# Interface edits in a minibinder against an HPr-family phosphocarrier

The target was an HPr-family phosphocarrier from Desulfobulbus.

Target sequence: MKTCACDLVVGNRRGVHSRVATRLAGIAAEFGVVLSISRADETVDCSSILDVLALALVEGTNLTLRADGDRAEGALQAALVLLTSQDDS

Starting binder sequence: GGLLEDSADARFERLAANNPEFAEELLRLIKEDIGKIPDLVRRRKGAKLPALIEEIEDFRADVVMLAKAASPSLQAEFEQAADSLKEIIDRAKQ

In silico complex, binder last:
Amino acid sequence: MKTCACDLVVGNRRGVHSRVATRLAGIAAEFGVVLSISRADETVDCSSILDVLALALVEGTNLTLRADGDRAEGALQAALVLLTSQDDS
Amino acid sequence: GGLLEDSADARFERLAANNPEFAEELLRLIKEDIGKIPDLVRRRKGAKLPALIEEIEDFRADVVMLAKAASPSLQAEFEQAADSLKEIIDRAKQ
């Protein structure tokens, strides 16, 4: 079993809103990993869209992203891109 | 950049359409969260309730998109999830 983690800053102008949270849950499902977000002393499992939304992560928030599973590196990279990207039309 | 495609959204839709195991797991996660929403709505106070309702509406919109993208065998289940969210939204607005 592999564990990977990185620190990042939320880049989306709308923060981690419903669409982003849904995509995070999708990444966890696609890669078959446990994907976690930590901010300060809070840690949530990204498989729960509602728990991620409850963090109210706004643009500029510092957080730690962790992935646990055989495909942890791929999941972490996909989630990093998602969380640091702008949601432009 | 220079590309007009939304690779995150396109990837998500393509996975839902072409990967039944992905769609099934996502449906399970969605249904689990839907079960939690009525209690969350009940506890949300004052001006914060409209903001929560907007997020639930956005969540429902994604479930509707998944219903359209998913294989026929899963379409009905995603539609039922979207209907459950609509009931929750309608009750919360009363």
């Amino acid at each position: 079993m592999k564990t990977c983690a990185c620190d990042l800053v939320v880049g989306n102008r709308r923060g981690v809103h419903s669409r982003v949270a849904t995509r995070l849950a999708g990444i966890a499902a696609e890669f078959g990993v446990v994907l976690s977000i930590s901010r300060a002393d809070e840690t949530v499992d990204c498989s729960s869209i509602l728990d991620v939304l409850a963090l109210a992560l706004v643009e500029g928030t510092n957080l730690t992203l962790r992935a646990d599973g055989d495909r942890a590196e791929g999941a972490l990279q996909a989630a990093l891109v998602l969380l640091t990207s702008q949601d432009d039309s | 950049g220079g590309l007009l495609e939304d690779s995150a959204d396109a990837r998500f839709e393509r996975l839902a359409a072409n990967n039944p195991e992905f769609a099934e797991e996502l449906l399970r996660l969605i249904k689990e969260d839907i079960g939690k929403i009525p209690d969350l709505v009940r506890r949300r106070k004052g001006a914060k309730l409209p903001a929560l309702i907007e997020e639930i509406e956005d969540f429902r919109a994604d479930v509707v998109m998944l219903a359209k993208a998913a294989s026929p065998s899963l379409q009905a289940e995603f539609e039922q999830a979207a209907d459950s969210l609509k009931e929750i939204i309608d009750r919360a607005k009363q």

All structures and binding outcomes described here were computed, and none was measured.

## Polar contacts and neighbouring side chains

The first variant, F12->Q/D62->F, was predicted to weaken binding greatly relative to the starting design, which remained the incumbent. On binder helix 1, F12 had rested against target T22 and R23, while D62 on helix 3 had formed a salt bridge with the same arginine. The variant could not be placed reliably on the target, and the effects of the two edits could not be separated.

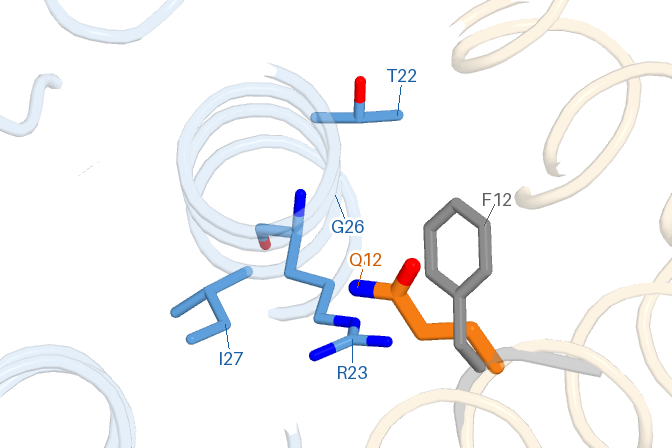
F12->Q is shown with the old side chain in gray, the new one in orange, and target T22, R23, G26 and I27 in blue. Only one of the repeated predictions is pictured each time, with dashes for its possible hydrogen bonds; only those that persist from model to model count as bonds in the text.

D33->N, on binder helix 2, was predicted to be beneficial and was carried forward. The aspartate had hydrogen-bonded to target S48 and the backbone of I49 and L50. Asparagine bonded to the backbone of target S47, I49 and L50 and lay against both hydrophobic residues. A neutral amide, which both donates and accepts hydrogen bonds, probably suited this patch better than a charge.

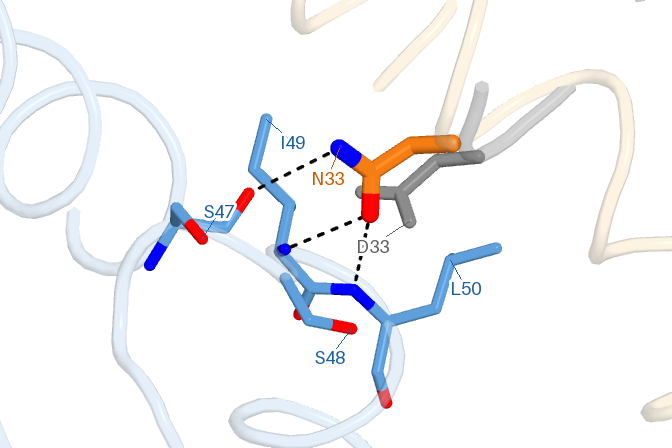
D33->N is shown beside target S47, S48, I49 and L50.

L26->T was predicted to be strongly deleterious and was discarded. This helix 2 leucine had only grazed target G26, yet its replacement left no dependable binding mode. So slight a contact did not explain the loss, although a shorter, β-branched residue might have destabilized the helix.

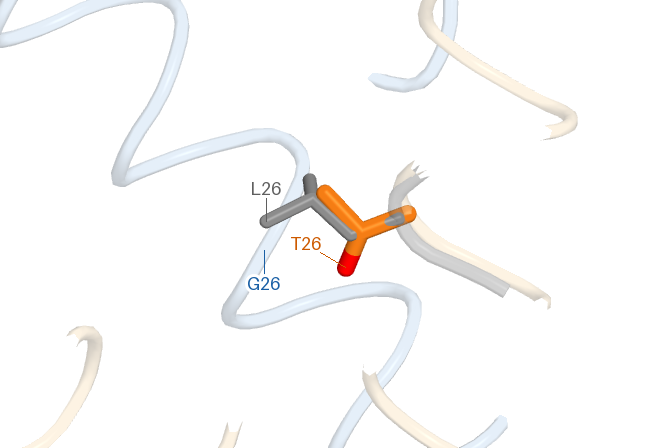
L26->T is shown opposite target G26.

D62->L/A70->S was predicted to weaken binding substantially, so the incumbent stood. Leucine could not reproduce the salt bridge from binder D62 to target R23, whereas the binder loop residue A70 had made no persistent target contact. Position 62 was the more obvious suspect, but neither edit was isolated and the variant's placement was uncertain.

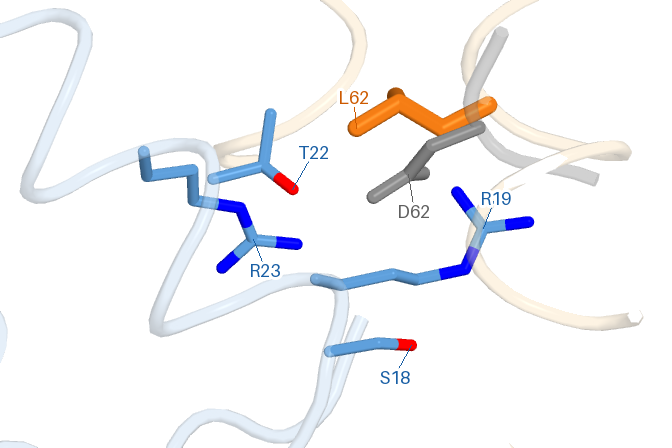
D62->L is shown with target S18, R19, T22 and R23.

D58->E, on binder helix 3, was predicted to strengthen binding and joined the incumbent. Glutamate preserved the salt bridge to target R14, added hydrogen bonds to target H17 and the R19 backbone, and lay against S18 and R19. The extra methylene apparently let the same charge reach further toward the start of the target helix.

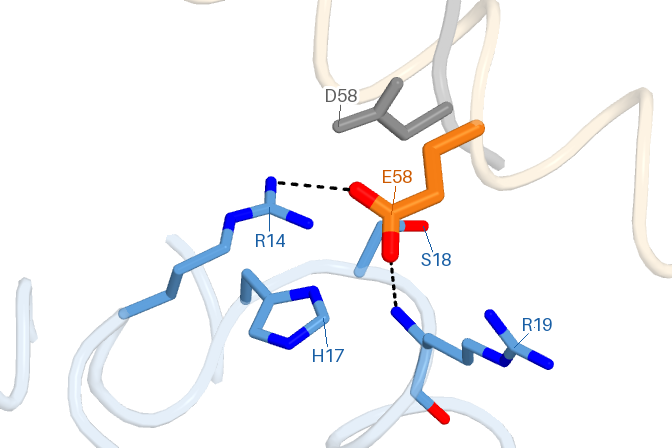
D58->E is shown among target R14, H17, S18 and R19.

E5->P/L29->I was predicted to be beneficial, and both edits were retained. Binder loop position 5 had no lasting target contact in either form, and position 29 on helix 2 touched target S47 before and after. The contacts therefore left the gain unexplained. Either a stiffer loop or a better-shaped aliphatic side chain could have contributed.

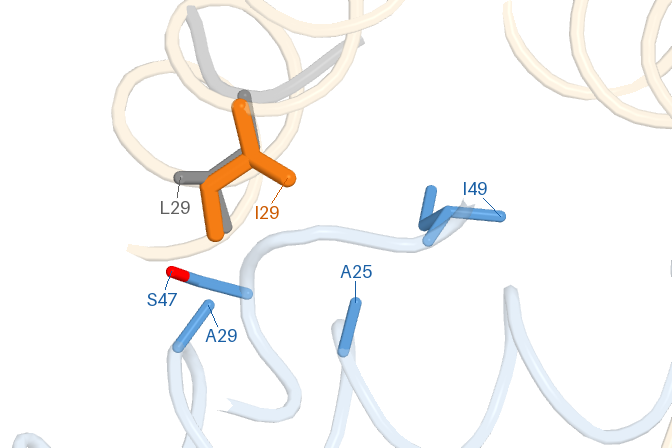
L29->I is shown near target A25, A29, S47 and I49.

## The first two binder helices and the N-terminal loop

F12->L/L26->Y was predicted to weaken binding sharply and was rejected. At binder position 12, leucine still met target R23 but no longer reached T22. Tyrosine at position 26 replaced glancing contacts at target G26 and A29 with packing against A25 and G26 and a hydrogen bond to the T22 backbone. The ring may have crowded the target helix, although either edit could have been responsible.

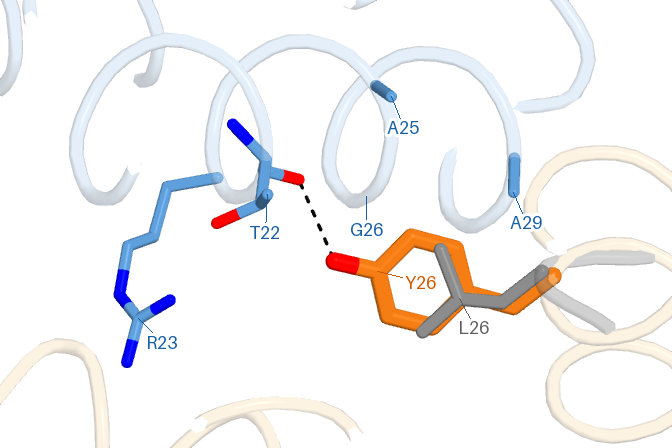
L26->Y is shown against target T22, R23, A25, G26 and A29.

D6->A was predicted to be roughly neutral and was not adopted. Neither side chain engaged the target consistently from this binder loop position, suggesting that the charge contributed little to the interface.

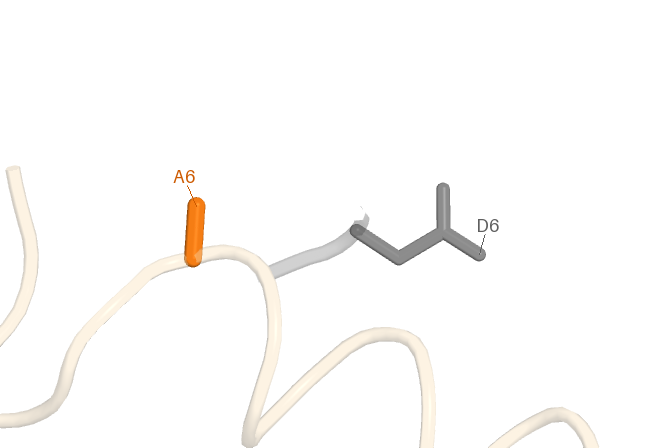
D6->A is shown with the old binder superimposed on the new pose and no target residue near enough to draw.

L26->F was predicted to be deleterious, and leucine was kept. Where binder L26 had merely brushed target G26 and A29, phenylalanine lay against T22, A25 and G26. Broader contact thus brought no advantage. Together with the threonine result, this suggested a space best filled by a medium-sized aliphatic residue.

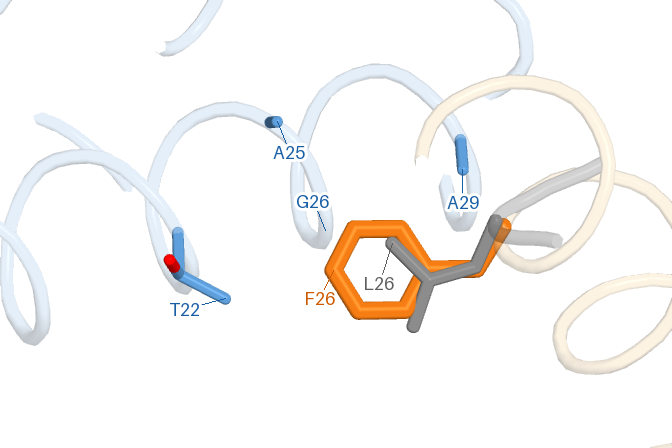
L26->F is shown facing target T22, A25, G26 and A29.

F12->Q/L27->V was predicted to be strongly deleterious and was dropped. Binder Q12 retained contact with target R23 but lost T22, while position 27 on helix 2 had no stable target contact in either form. On helix 3, D62 gained packing against target R19, but E55 lost contact with target H17 and a backbone hydrogen bond to S18, and E58 no longer rested against target S18.

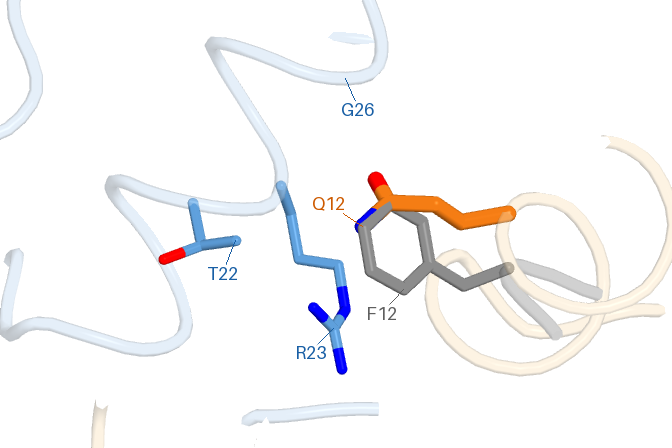
F12->Q, from the variant with L27->V, is shown with target T22, R23 and G26.

F12->Q alone was predicted to be approximately neutral, leaving the incumbent unchanged. Glutamine again touched target R23 without reaching T22. Binder D62 lost its salt bridge to target R23, while binder E58 gained a hydrogen bond to the target R19 backbone. This tolerance implicated L27->V, alone or in combination, in the preceding loss, perhaps through altered packing within the binder.

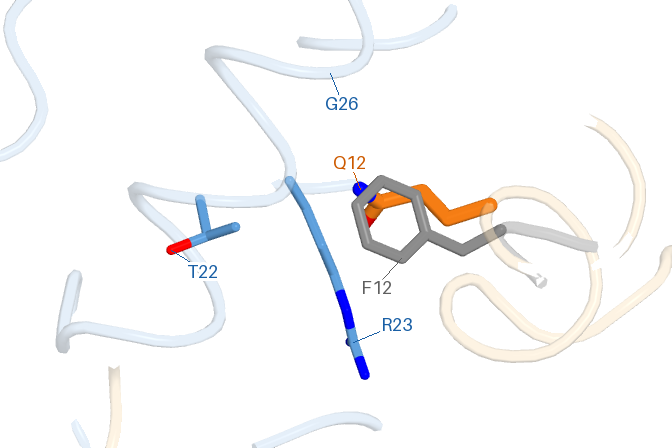
The single edit F12->Q is shown beside target T22, R23 and G26.

I29->P was predicted to weaken binding severely and was not retained. Binder position 29 exchanged target S47 for A25 as the whole binder shifted. Binder F12 gained contact with target R19, and binder L26 and I30 with target T22. However, binder D9 lost its salt bridge to target R23, and binder F22 left target G26 and A29. Proline lacks a backbone amide hydrogen and probably distorted helix 2.

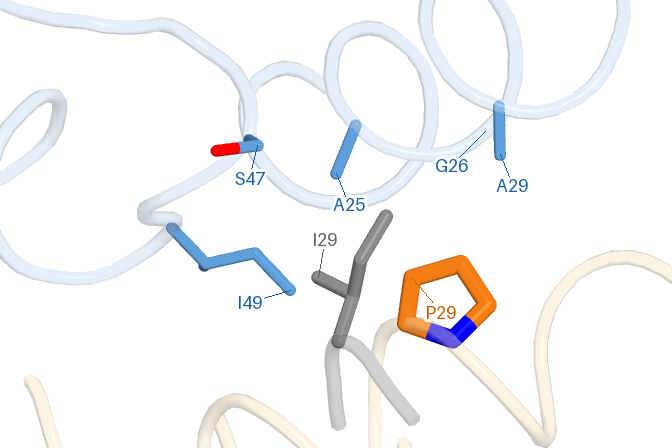
I29->P is shown with target A25, G26, A29, S47 and I49.

F12->Q/N33->F was predicted to be deleterious and was set aside. Binder Q12 touched target R23 and hydrogen-bonded to its backbone. Binder F33 lay against target I49, L50 and L53 but gave up the asparagine's bonds to the target backbone. Nearby, binder I29 and K36 gained contacts, while I37 and E55 lost some. Because F12->Q alone had changed little, losing the amide at position 33 was a plausible cause.

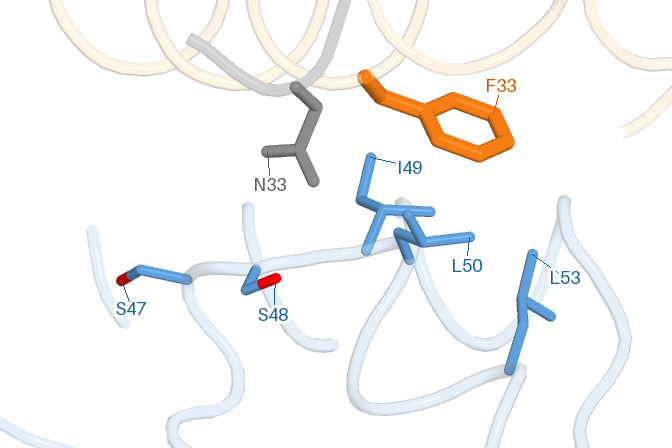
N33->F is shown beside target S47, S48, I49, L50 and L53.

## The target helix from R19 to E30

A8->I, on binder helix 1, was predicted to be essentially neutral and did not displace the incumbent. Alanine had scarcely reached target D88, whereas isoleucine met target R23 and L82. Binder E58 also gained a hydrogen bond to the target R19 backbone, but these additions gave no clear net benefit.

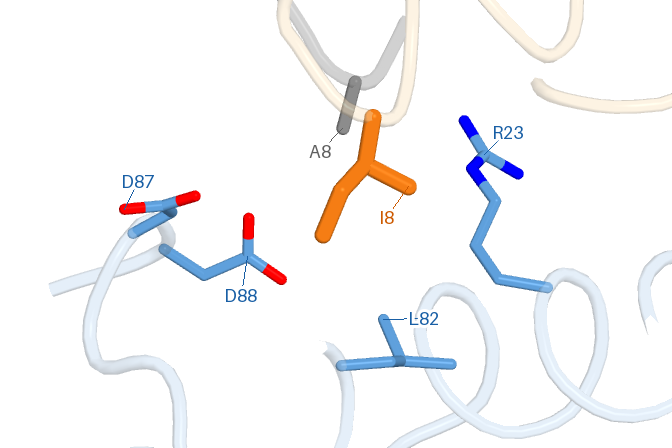
A8->I is shown near target R23, L82, D87 and D88.

D9->Y/R11->K was predicted to weaken binding greatly and was discarded. On binder helix 1, D9 had formed salt bridges with target R19 and R23, and R11 with target E30. The variant yielded no trustworthy complex. Tyrosine removed a complementary charge while lysine preserved one, making D9->Y the likelier cause, although it was not tested separately.

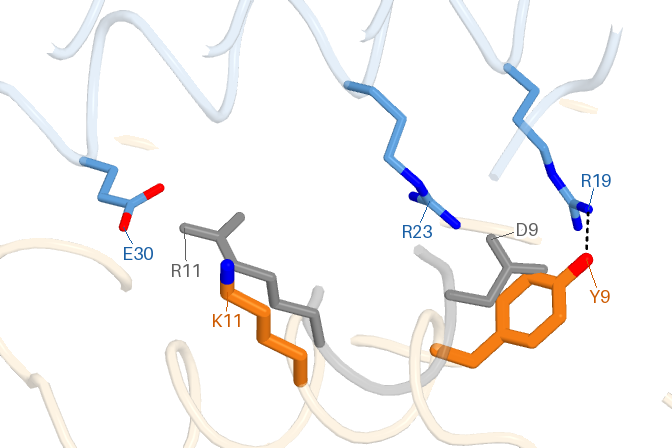
D9->Y/R11->K is shown with target R19, R23 and E30.

A8->I/D62->Y was predicted to strengthen binding, and both edits entered the incumbent. Binder D62 had touched target T22 and paired with R23, whereas tyrosine lay across target R19, T22 and R23, plausibly because an aromatic ring can stack against arginine. Binder I8 met target R23 and I27, and binder F12 gained target G26 and I27. At target S18, binder E55 added a hydrogen bond while binder E58 lost its packing. Since A8->I alone had been about neutral, the gain apparently required tyrosine, possibly in concert with isoleucine.

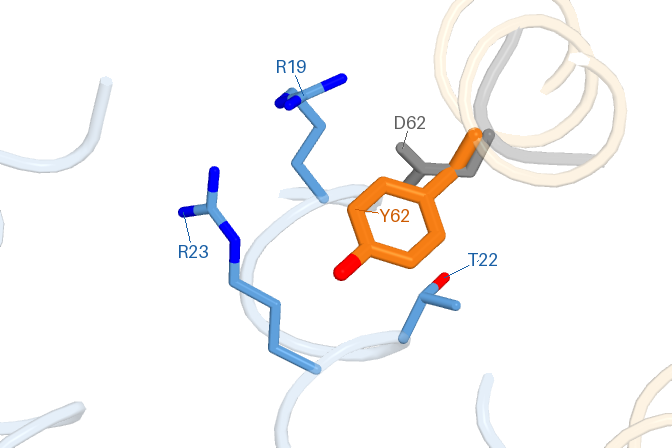
D62->Y is shown against target R19, T22 and R23.

F22->Y, on binder helix 2, was predicted to be strongly deleterious and was rejected. Phenylalanine had covered target G26, A29 and E30, and tyrosine lost A29. Binder I8 and E55 also lost packing against target I27 and S18, respectively. The added hydroxyl may have been hard to accommodate where the helices approached closely.

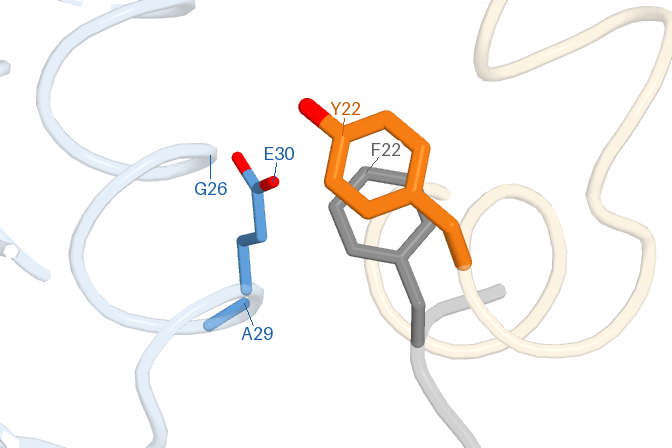
F22->Y is shown facing target G26, A29 and E30.

I8->K/F22->L was predicted to weaken binding substantially, and neither edit was kept. Binder K8 made no sustained target contact, abandoning target R23 and I27, while binder L22 retained target A29 and E30 but lost G26. Binder L15, E55 and E58 also lost interactions with target E30, S18 and H17, respectively. Repulsion between lysine and target R23, or loss of a flat ring over glycine, could each have contributed.

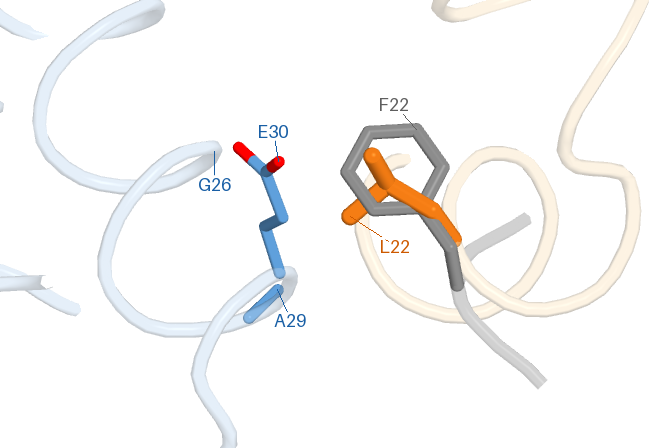
F22->L is shown beside target G26, A29 and E30.

## The whole interface

The best design combined E5->P/A8->I/L29->I/D33->N/D58->E/D62->Y. It was predicted to bind far better than the starting design, and its interface was modelled with confidence.

Final binder sequence: GGLLPDSIDARFERLAANNPEFAEELLRIIKENIGKIPDLVRRRKGAKLPALIEEIEEFRAYVVMLAKAASPSLQAEFEQAADSLKEIIDRAKQ

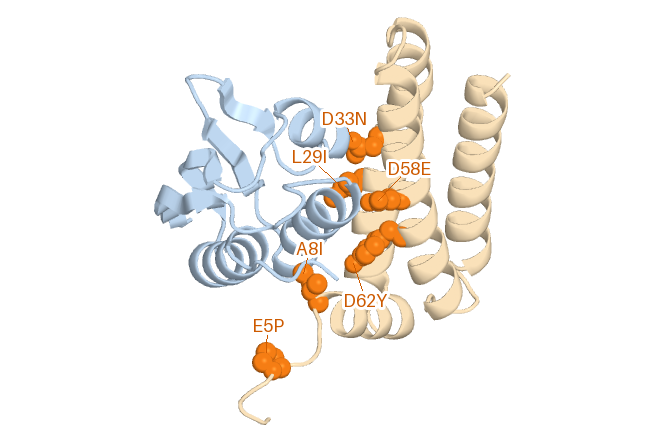
The final complex is shown with the target in pale blue, the binder in pale orange, and side chains that differ from the start as orange spheres.

Along the target helix, the predictions favored hydrophobic packing bordered by complementary charges. Binder I8, F12 and Y62 surrounded target R23, and binder F22 covered target G26, A29 and E30. Salt bridges joined binder D9 to target R19 and R23, and binder R11 to target E30. Position 22 favored phenylalanine, whereas position 12 tolerated glutamine in an earlier incumbent.

Around target S47 to L50, the predictions favored a backbone-bonding amide at binder position 33, with aliphatic packing from I29, I37 and L40. Around target R14 to S18, they favored the longer acid at binder position 58, alongside hydrogen bonds from E55 and F59, neither of which was varied.

The predictions disfavored threonine or an aromatic ring at binder position 26, proline at 29 and tyrosine at 22. Paired edits also cast doubt on removing the charge at 9, lysine at 8, leucine at 22, valine at 27, phenylalanine at 33, and leucine or phenylalanine at 62.